How can a small helical protein grip a surface crowded with lysines and arginines, where acidic groups, exposed backbone and a few aromatic rings also need suitable partners? That is the problem posed by this site on a transposase domain-containing protein from Amblyomma americanum. All structures and outcomes here are model predictions, and none comes from an experiment.

Target sequence: MNTLEQHSRALNLEIHGVQSCPGENLLSKVNEVAEKIKLPAVTQQEVNDLHRLPAKGSKIPIILVRFANKGTRDEWLRNRNELRADEKCCIYLNENLTKRNRQLLQRAKTWADDHGFRFAWYRHGRIYVRKESGETAYLIKDECDLDKIVT

Starting minibinder, 74 residues: NHHESENGLSFEEQVRLIANVIRAAIEQFRSEGGSSPESIRKVIRENFDFMSDYLGVMPSERDEAWEKVLRRLQ

This is the structural model for those sequences.
């Protein structure tokens, strides 16, 4: 069930753009990112799981972090734009969406582009589209919800 | 003009980030012994496609993003 699966990932964070190397120490790499986003280093006790996700081809494999505390995970997401202060930085942070939710979000973004909607985004387990700033956001639970929007 | 998403990145910030990631991916590929121009072009295309999907670069903006990324990689 996708909703239950997505909820189980609420403590997870994806760290992208950190080059891999043989024998790497992932906690050390996570803490280099912590410094860049102006947060305290995390200890081993604050991380319940830490590993690379498999990557196809030449892509840099994602570091998946499962925090012990949702507040900490949320603080990392809130501070992620600190990474943009360095114009040369290749690191970015994202929520760990299920495959279904990633696909639905991509479909919603394509739909929005096709229909002149300026916004399509994910927040707190829900996907939304909105035509213009200040207008009504539409909740998208599946592709059928997109078909129901009168454009 | 979808740069007001949850990520908060403007189009130009997305282009810059993609170029930086591609540069890092090329460096990693070369450190593993990769060198042919054809292989490097494949690294660029694969990472561009992946990053565009992840950052939410709209399909209508992808040709412009691609051109700008390539210019930054020179």
């Amino acid at each position: 069930m996708n909703t239950l699966e997505q909820h189980s990932r609420a403590l997870n964070l994806e760290i992208h753009g950190v080059q891999s190397c043989p024998g790497e120490n992932l906690l050390s790499k996570v803490n280099e990112v912590a410094e860049k986003i102006k947060l305290p280093a995390v200890t081993q006790q604050e991380v319940n799981d830490l590993h690379r996700l498999p990557a196809k081809g030449s892509k840099i494999p994602i570091i998946l972090v499962r925090f012990a505390n949702k507040g900490t995970r949320d603080e990392w997401l809130r501070n992620r734009n600190e990474l943009r202060a360095d114009e040369k930085c290749c690191i970015y942070l994202n929520e760990n969406l299920t495959k279904r939710n990633r696909q639905l979000l991509q479909r919603a973004k394509t739909w929005a582009d096709d229909h002149g909607f300026r916004f399509a985004w994910y927040r707190h387990g829900r996907i939304y589209v909105r035509k213009e700033s200040g207008e009504t956001a539409y909740l998208i639970k599946d592709e059928c919800d997109l078909d129901k929007i009168v454009t | 003009n979808h740069h007001e998403s949850e990520n908060g990145l403007s189009f130009e910030e997305q282009v810059r980030l993609i170029a930086n990631v591609i540069r890092a991916a090329i460096e990693q590929f070369r450190s593993e012994g990769g060198s042919s121009p054809e292989s490097i072009r494949k690294v660029i295309r694969e990472n561009f496609d992946f990053m565009s999907d992840y950052l939410g670069v709209m399909p209508s903006e992808r040709d412009e993003a691609w051109e700008k990324v390539l210019r930054r990689l020179q």

Each mutant of the binder is compared with the incumbent, the best design so far, and its mutations carry forward only if it takes that place.

What does S5V do at a loop serine with no steady target contact? Predicted binding is about the same, although the valine rests against target Trp121.

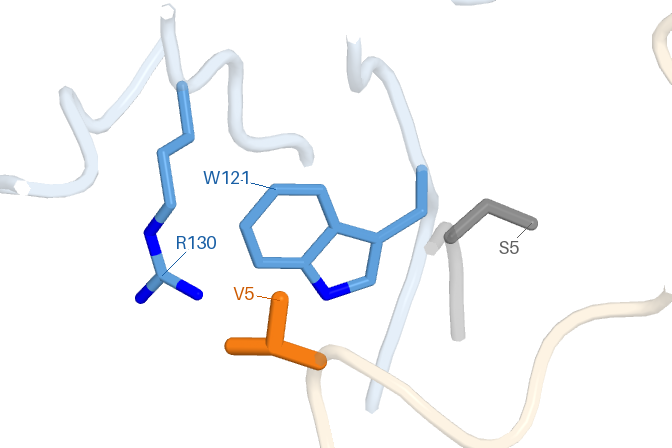
S5V near target Trp121 and Arg130, with the old side chain gray, the new one orange and target residues blue. These views use one predicted model apiece and draw its polar contacts as dashes; a bond that most other predictions lack is treated as absent in the text.

How do N1D and N20D fare, given that binder Asn1 grazes target Arg118 and binder Asn20, in helix 1, hydrogen-bonds to the backbone of target Glu87 and Cys89? The calculation strongly disfavors the pair and cannot place the binder reliably. Aspartate cannot donate hydrogen bonds as the amide does, a plausible cause, though neither mutation is tested alone.

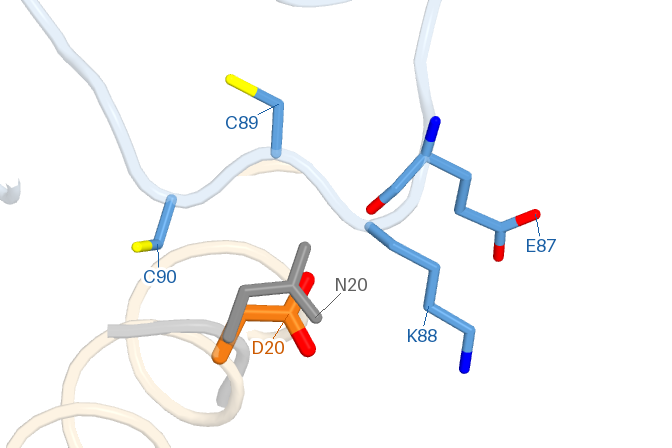
N20D beside target Glu87, Lys88, Cys89 and Cys90.

What follows from P59G and S60A in helix 3, where the proline leans on target Asp113 and the serine hydrogen-bonds to it? The model sees little difference. Glycine keeps a faint contact and alanine none, so these interactions seem dispensable or offset by gains elsewhere.

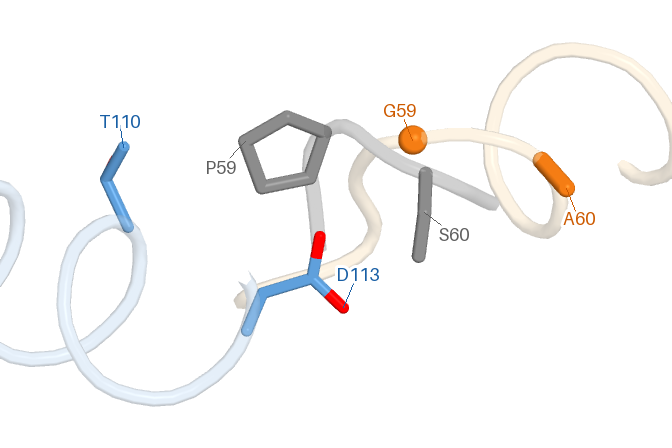
P59G and S60A with target Thr110 and Asp113.

What about F50Y and S52V in helix 2, where the phenylalanine touches target His16 and Lys59 and the serine has no steady partner? This mutant is predicted to bind more tightly and becomes the incumbent. Tyrosine stays against target Lys59 and hydrogen-bonds to His16, while valine makes no lasting contact. The added hydroxyl may explain the gain, but the two effects are not separated.

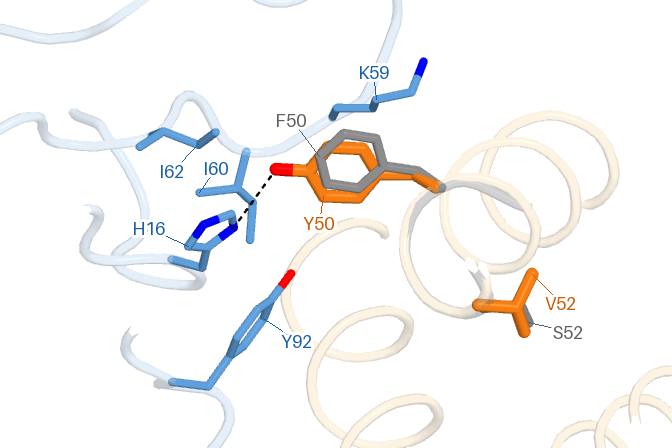
F50Y and S52V with target His16, Lys59 and Tyr92.

How does V21F affect helix 1, where the valine sits against target Cys90 and Tyr92? It is expected to help, and is kept. The ring reaches target His16 and Gly17, probably covering more of that strand.

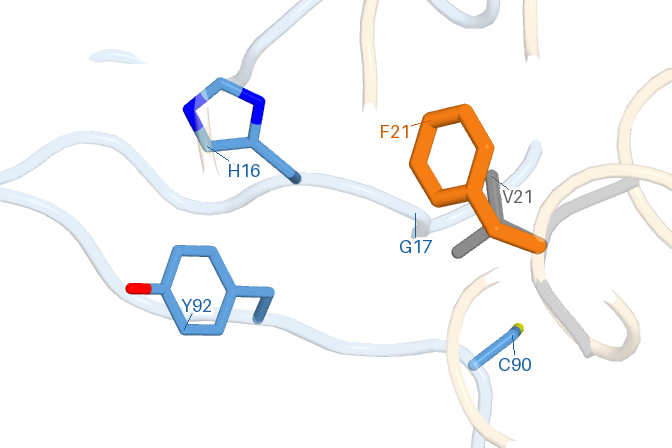
V21F among target His16, Gly17, Cys90 and Tyr92.

What happens when E4Y, E27K, M58L and P59K come together? Beforehand, binder Glu4 brushes target Arg118 and Phe119, and binder Glu27 hydrogen-bonds to target Gln19. The methionine touches target Lys109 and Asp113, and the proline target Thr110 and Asp113. The combination is predicted to impair binding. Tyrosine gains contacts around target Phe117 and leucine keeps the methionine's partners, but binder Lys27 loses the hydrogen bond, Lys59 makes little contact, and His3 lets go of target Phe117 and Arg118. Added positive charge may suit this basic surface poorly, though no single mutation can be blamed.

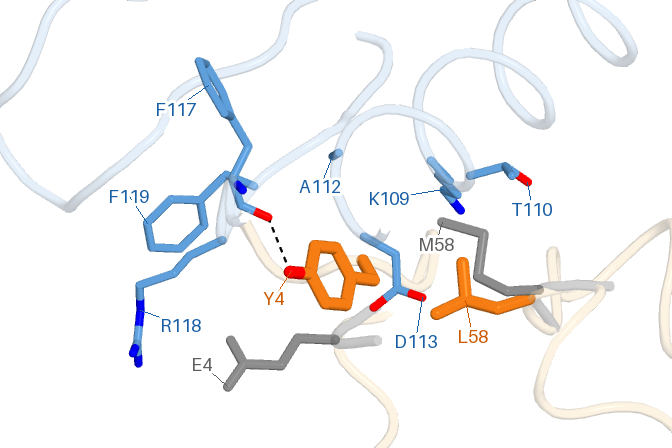
E4Y and M58L with target Lys109, Asp113, Phe117 and Arg118.

Does M51A matter, when this helix 2 methionine has no steady target contact in the incumbent? The calculation favors it, and it carries forward. Alanine only skims target Tyr92, but elsewhere binder Glu6 gains a salt bridge to target Lys109, and new hydrogen bonds reach target Ser58 and Asn94. A smaller side chain may let the binder settle more snugly.

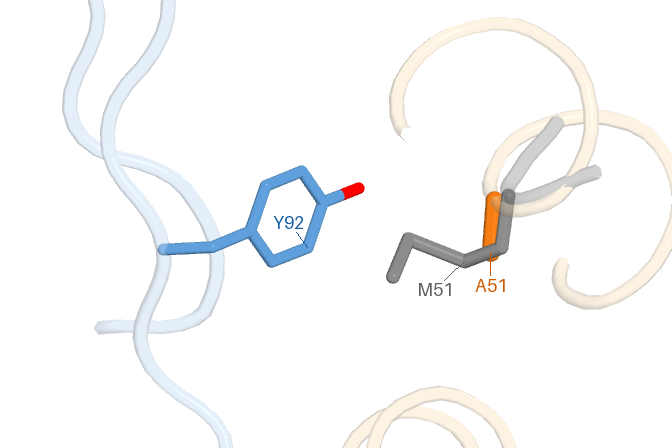
M51A beside target Tyr92.

What comes of L55F, at a helix 2 leucine lying against target Tyr92? Computed binding holds level. Phenylalanine also reaches target His16, but hydrogen bonds to target Asn94 and Gln106 disappear elsewhere, perhaps cancelling the benefit.

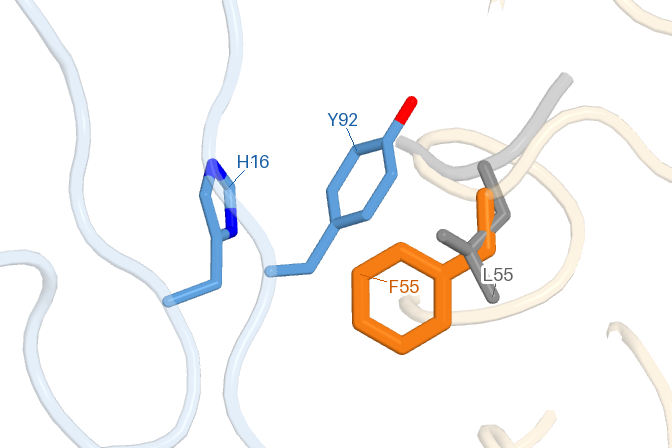
L55F with target His16 and Tyr92.

And M58F, at the loop methionine touching target Lys109 and Asp113? By the model, this mutant is about as likely to bind as the incumbent. The ring keeps both partners and adds target Ala120, while helix 2 sheds some contacts.

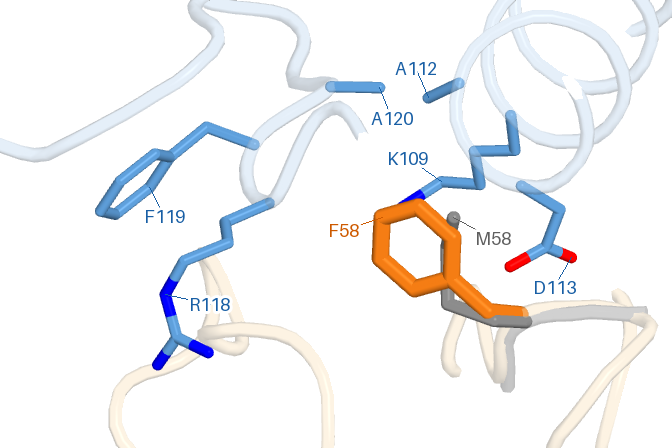
M58F near target Lys109, Asp113 and Ala120.

What is the effect of I18V, at a helix 1 isoleucine without a steady target partner? It is expected neither to help nor to hurt. Valine also stays off the target, and the lost methyl group appears unimportant.

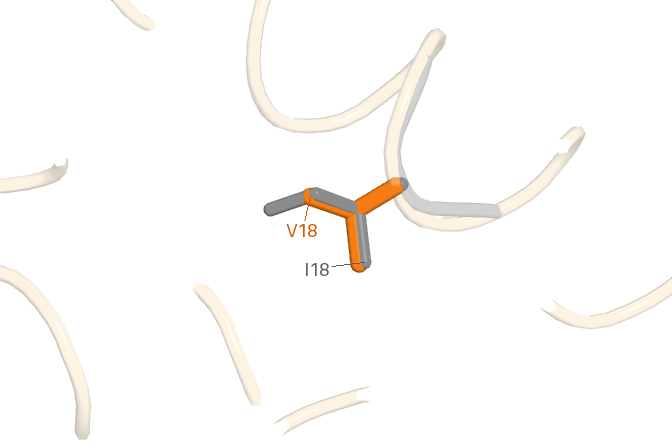
I18V, with no target residue close enough to draw.

How does the binder respond to F21V, N47T, Y50H and Y54K at once? The phenylalanine touches target His16, Gly17, Ile60 and Tyr92, and the asparagine hydrogen-bonds to target Ser58. Binder Tyr50 hydrogen-bonds to target His16, while binder Tyr54, also in helix 2, lies against target His16, Tyr92 and Arg102. The set is predicted to improve binding, and all four mutations are kept.

Valine returns to target Cys90 and Tyr92, threonine makes a backbone-to-backbone hydrogen bond with target Gly57, and histidine meets target Ser58. Lysine retains the tyrosine's contacts and adds a salt bridge to target Glu14, despite the like charge of target Arg102 nearby. That bridge is an attractive explanation, but the credit belongs to the group, which even overwrites two previously accepted mutations.

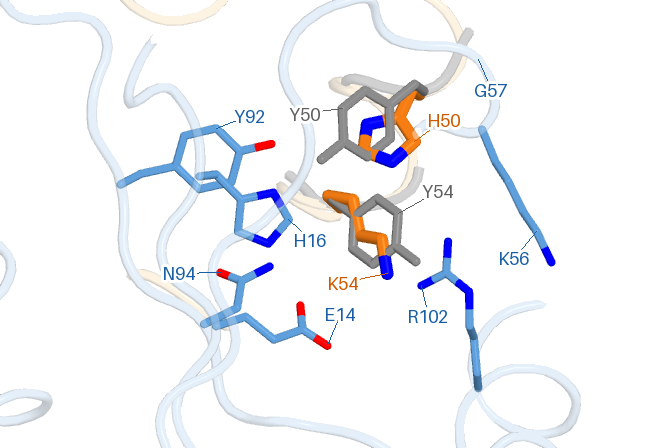
Y54K and Y50H with target Glu14, His16, Gly57, Tyr92 and Arg102.

Where do E27K and V43L lead, with the glutamate hydrogen-bonded to target Gln19 and the helix 2 valine against target Lys59? The prediction hardly moves. Both new side chains keep the same neighbors, and the hydrogen bond lost with the glutamate seems to count for little here.

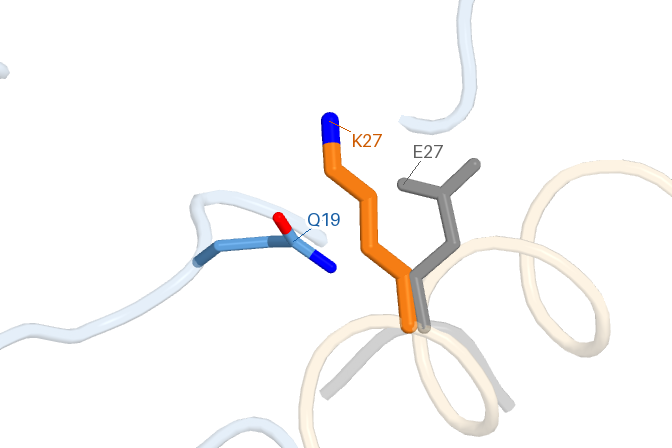
E27K beside target Gln19.

What does E6K do to the binder's N-terminal loop? The glutamate forms a salt bridge with target Lys109, lies against target Trp121 and Tyr122, and hydrogen-bonds to the latter's backbone. The mutant is far less likely to bind, by the model, which finds no dependable arrangement for the complex. Reversing the charge probably turns attraction to target Lys109 into repulsion.

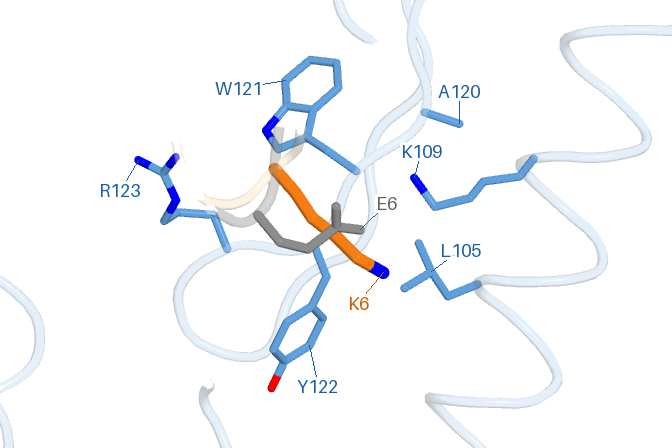
E6K laid onto the incumbent's pose, near target Lys109, Trp121 and Tyr122.

How do V21L and F29Y play out in helix 1, where the valine contacts target Cys90 and Tyr92 and the phenylalanine target Lys59? Predicted binding is essentially unchanged. Both replacements keep those partners, suggesting some tolerance for similar side chains.

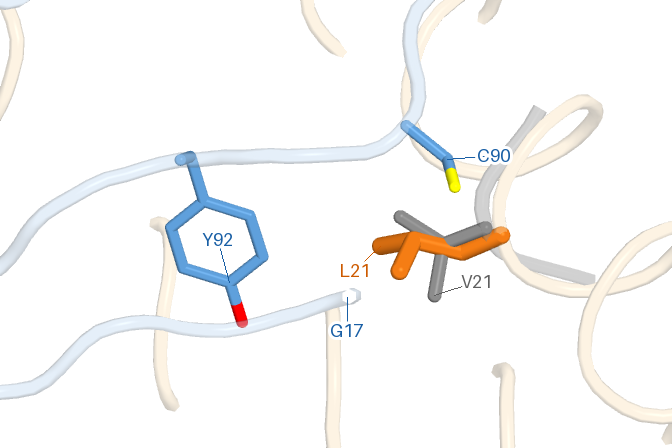
V21L with target Gly17, Cys90 and Tyr92.

What results from A51L, at the alanine that lightly touches target Tyr92? This mutant is predicted to bind much more weakly. Leucine makes fuller contact with that ring, but helix 1 loses interactions with target Gln19, Lys59 and Cys89. Since alanine also outperforms methionine, bulk here probably disturbs how the helices sit.

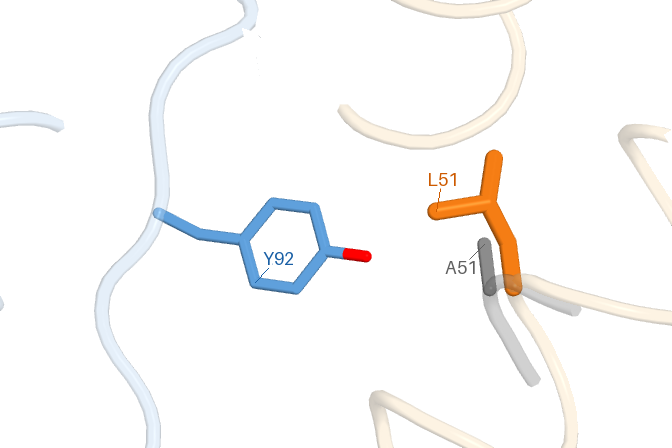
A51L beside target Tyr92.

What about E4R, now that this loop glutamate lies against target Phe119 and Trp121 and forms a salt bridge with target Arg130? The calculation has no clear preference. Arginine loses the bridge and merely brushes target Phe119, so the contacts do not explain the tolerance.

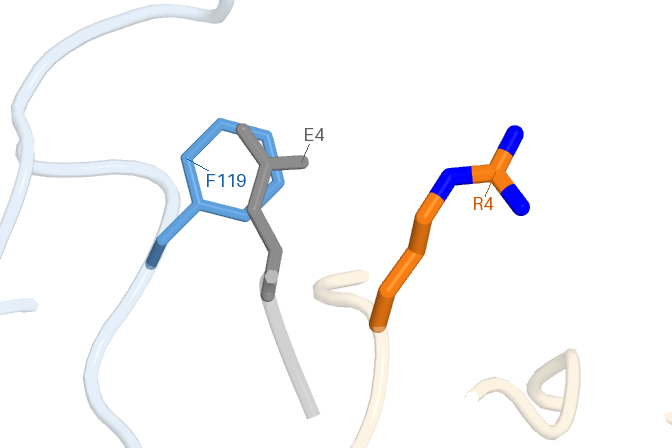
E4R near target Phe119.

How does A25K fare, at a helix 1 alanine just within reach of target Lys59 and Ile60? It is expected to hurt badly. Lysine hydrogen-bonds to the backbone of target Ser58, but binder Val21 leaves target Tyr92, and binder Ala24 leaves target Gln19 and Cys90. The long, charged side chain may push the helix out of position.

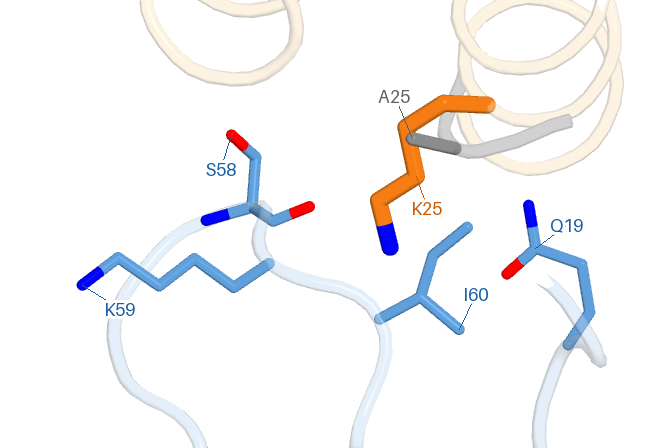
A25K with target Gln19, Ser58, Lys59 and Ile60.

The best design overall carries N47T, Y50H, M51A, S52V and Y54K, with binder position 21 back at valine. The calculation favors it strongly over the start and is confident in its interface.

Final sequence: NHHESENGLSFEEQVRLIANVIRAAIEQFRSEGGSSPESIRKVIRETFDHAVDKLGVMPSERDEAWEKVLRRLQ

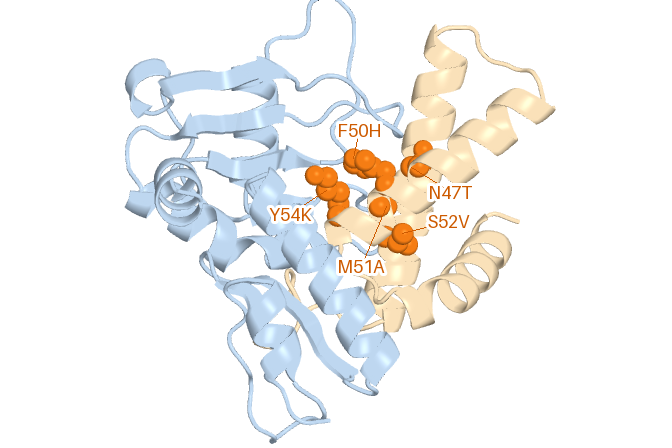
The whole final complex, with the target pale blue, the binder pale orange and side chains that differ from the start as orange spheres.

The predictions favor a binder that matches charges locally. Binder Glu6 pairs with target Lys109, Glu32 with target Lys59 and Asp53 with target Arg102, while binder Lys54, accepted as part of a group, reaches target Glu14. The favored design also keeps an amide at binder position 20 for the backbone of target Glu87 and Cys89, and nonpolar side chains at binder positions 17, 21 and 55 over the patch formed by target Cys90 and Tyr92. Binder positions 21, 55 and 58 accept more than one hydrophobic shape, although extra contact alone does not assure a predicted gain.

Alanine is the favored choice among those tried at binder positions 25 and 51. The predictions argue against lysine at 6 or 25, against bulk at 51 and, less certainly, against aspartate at 20.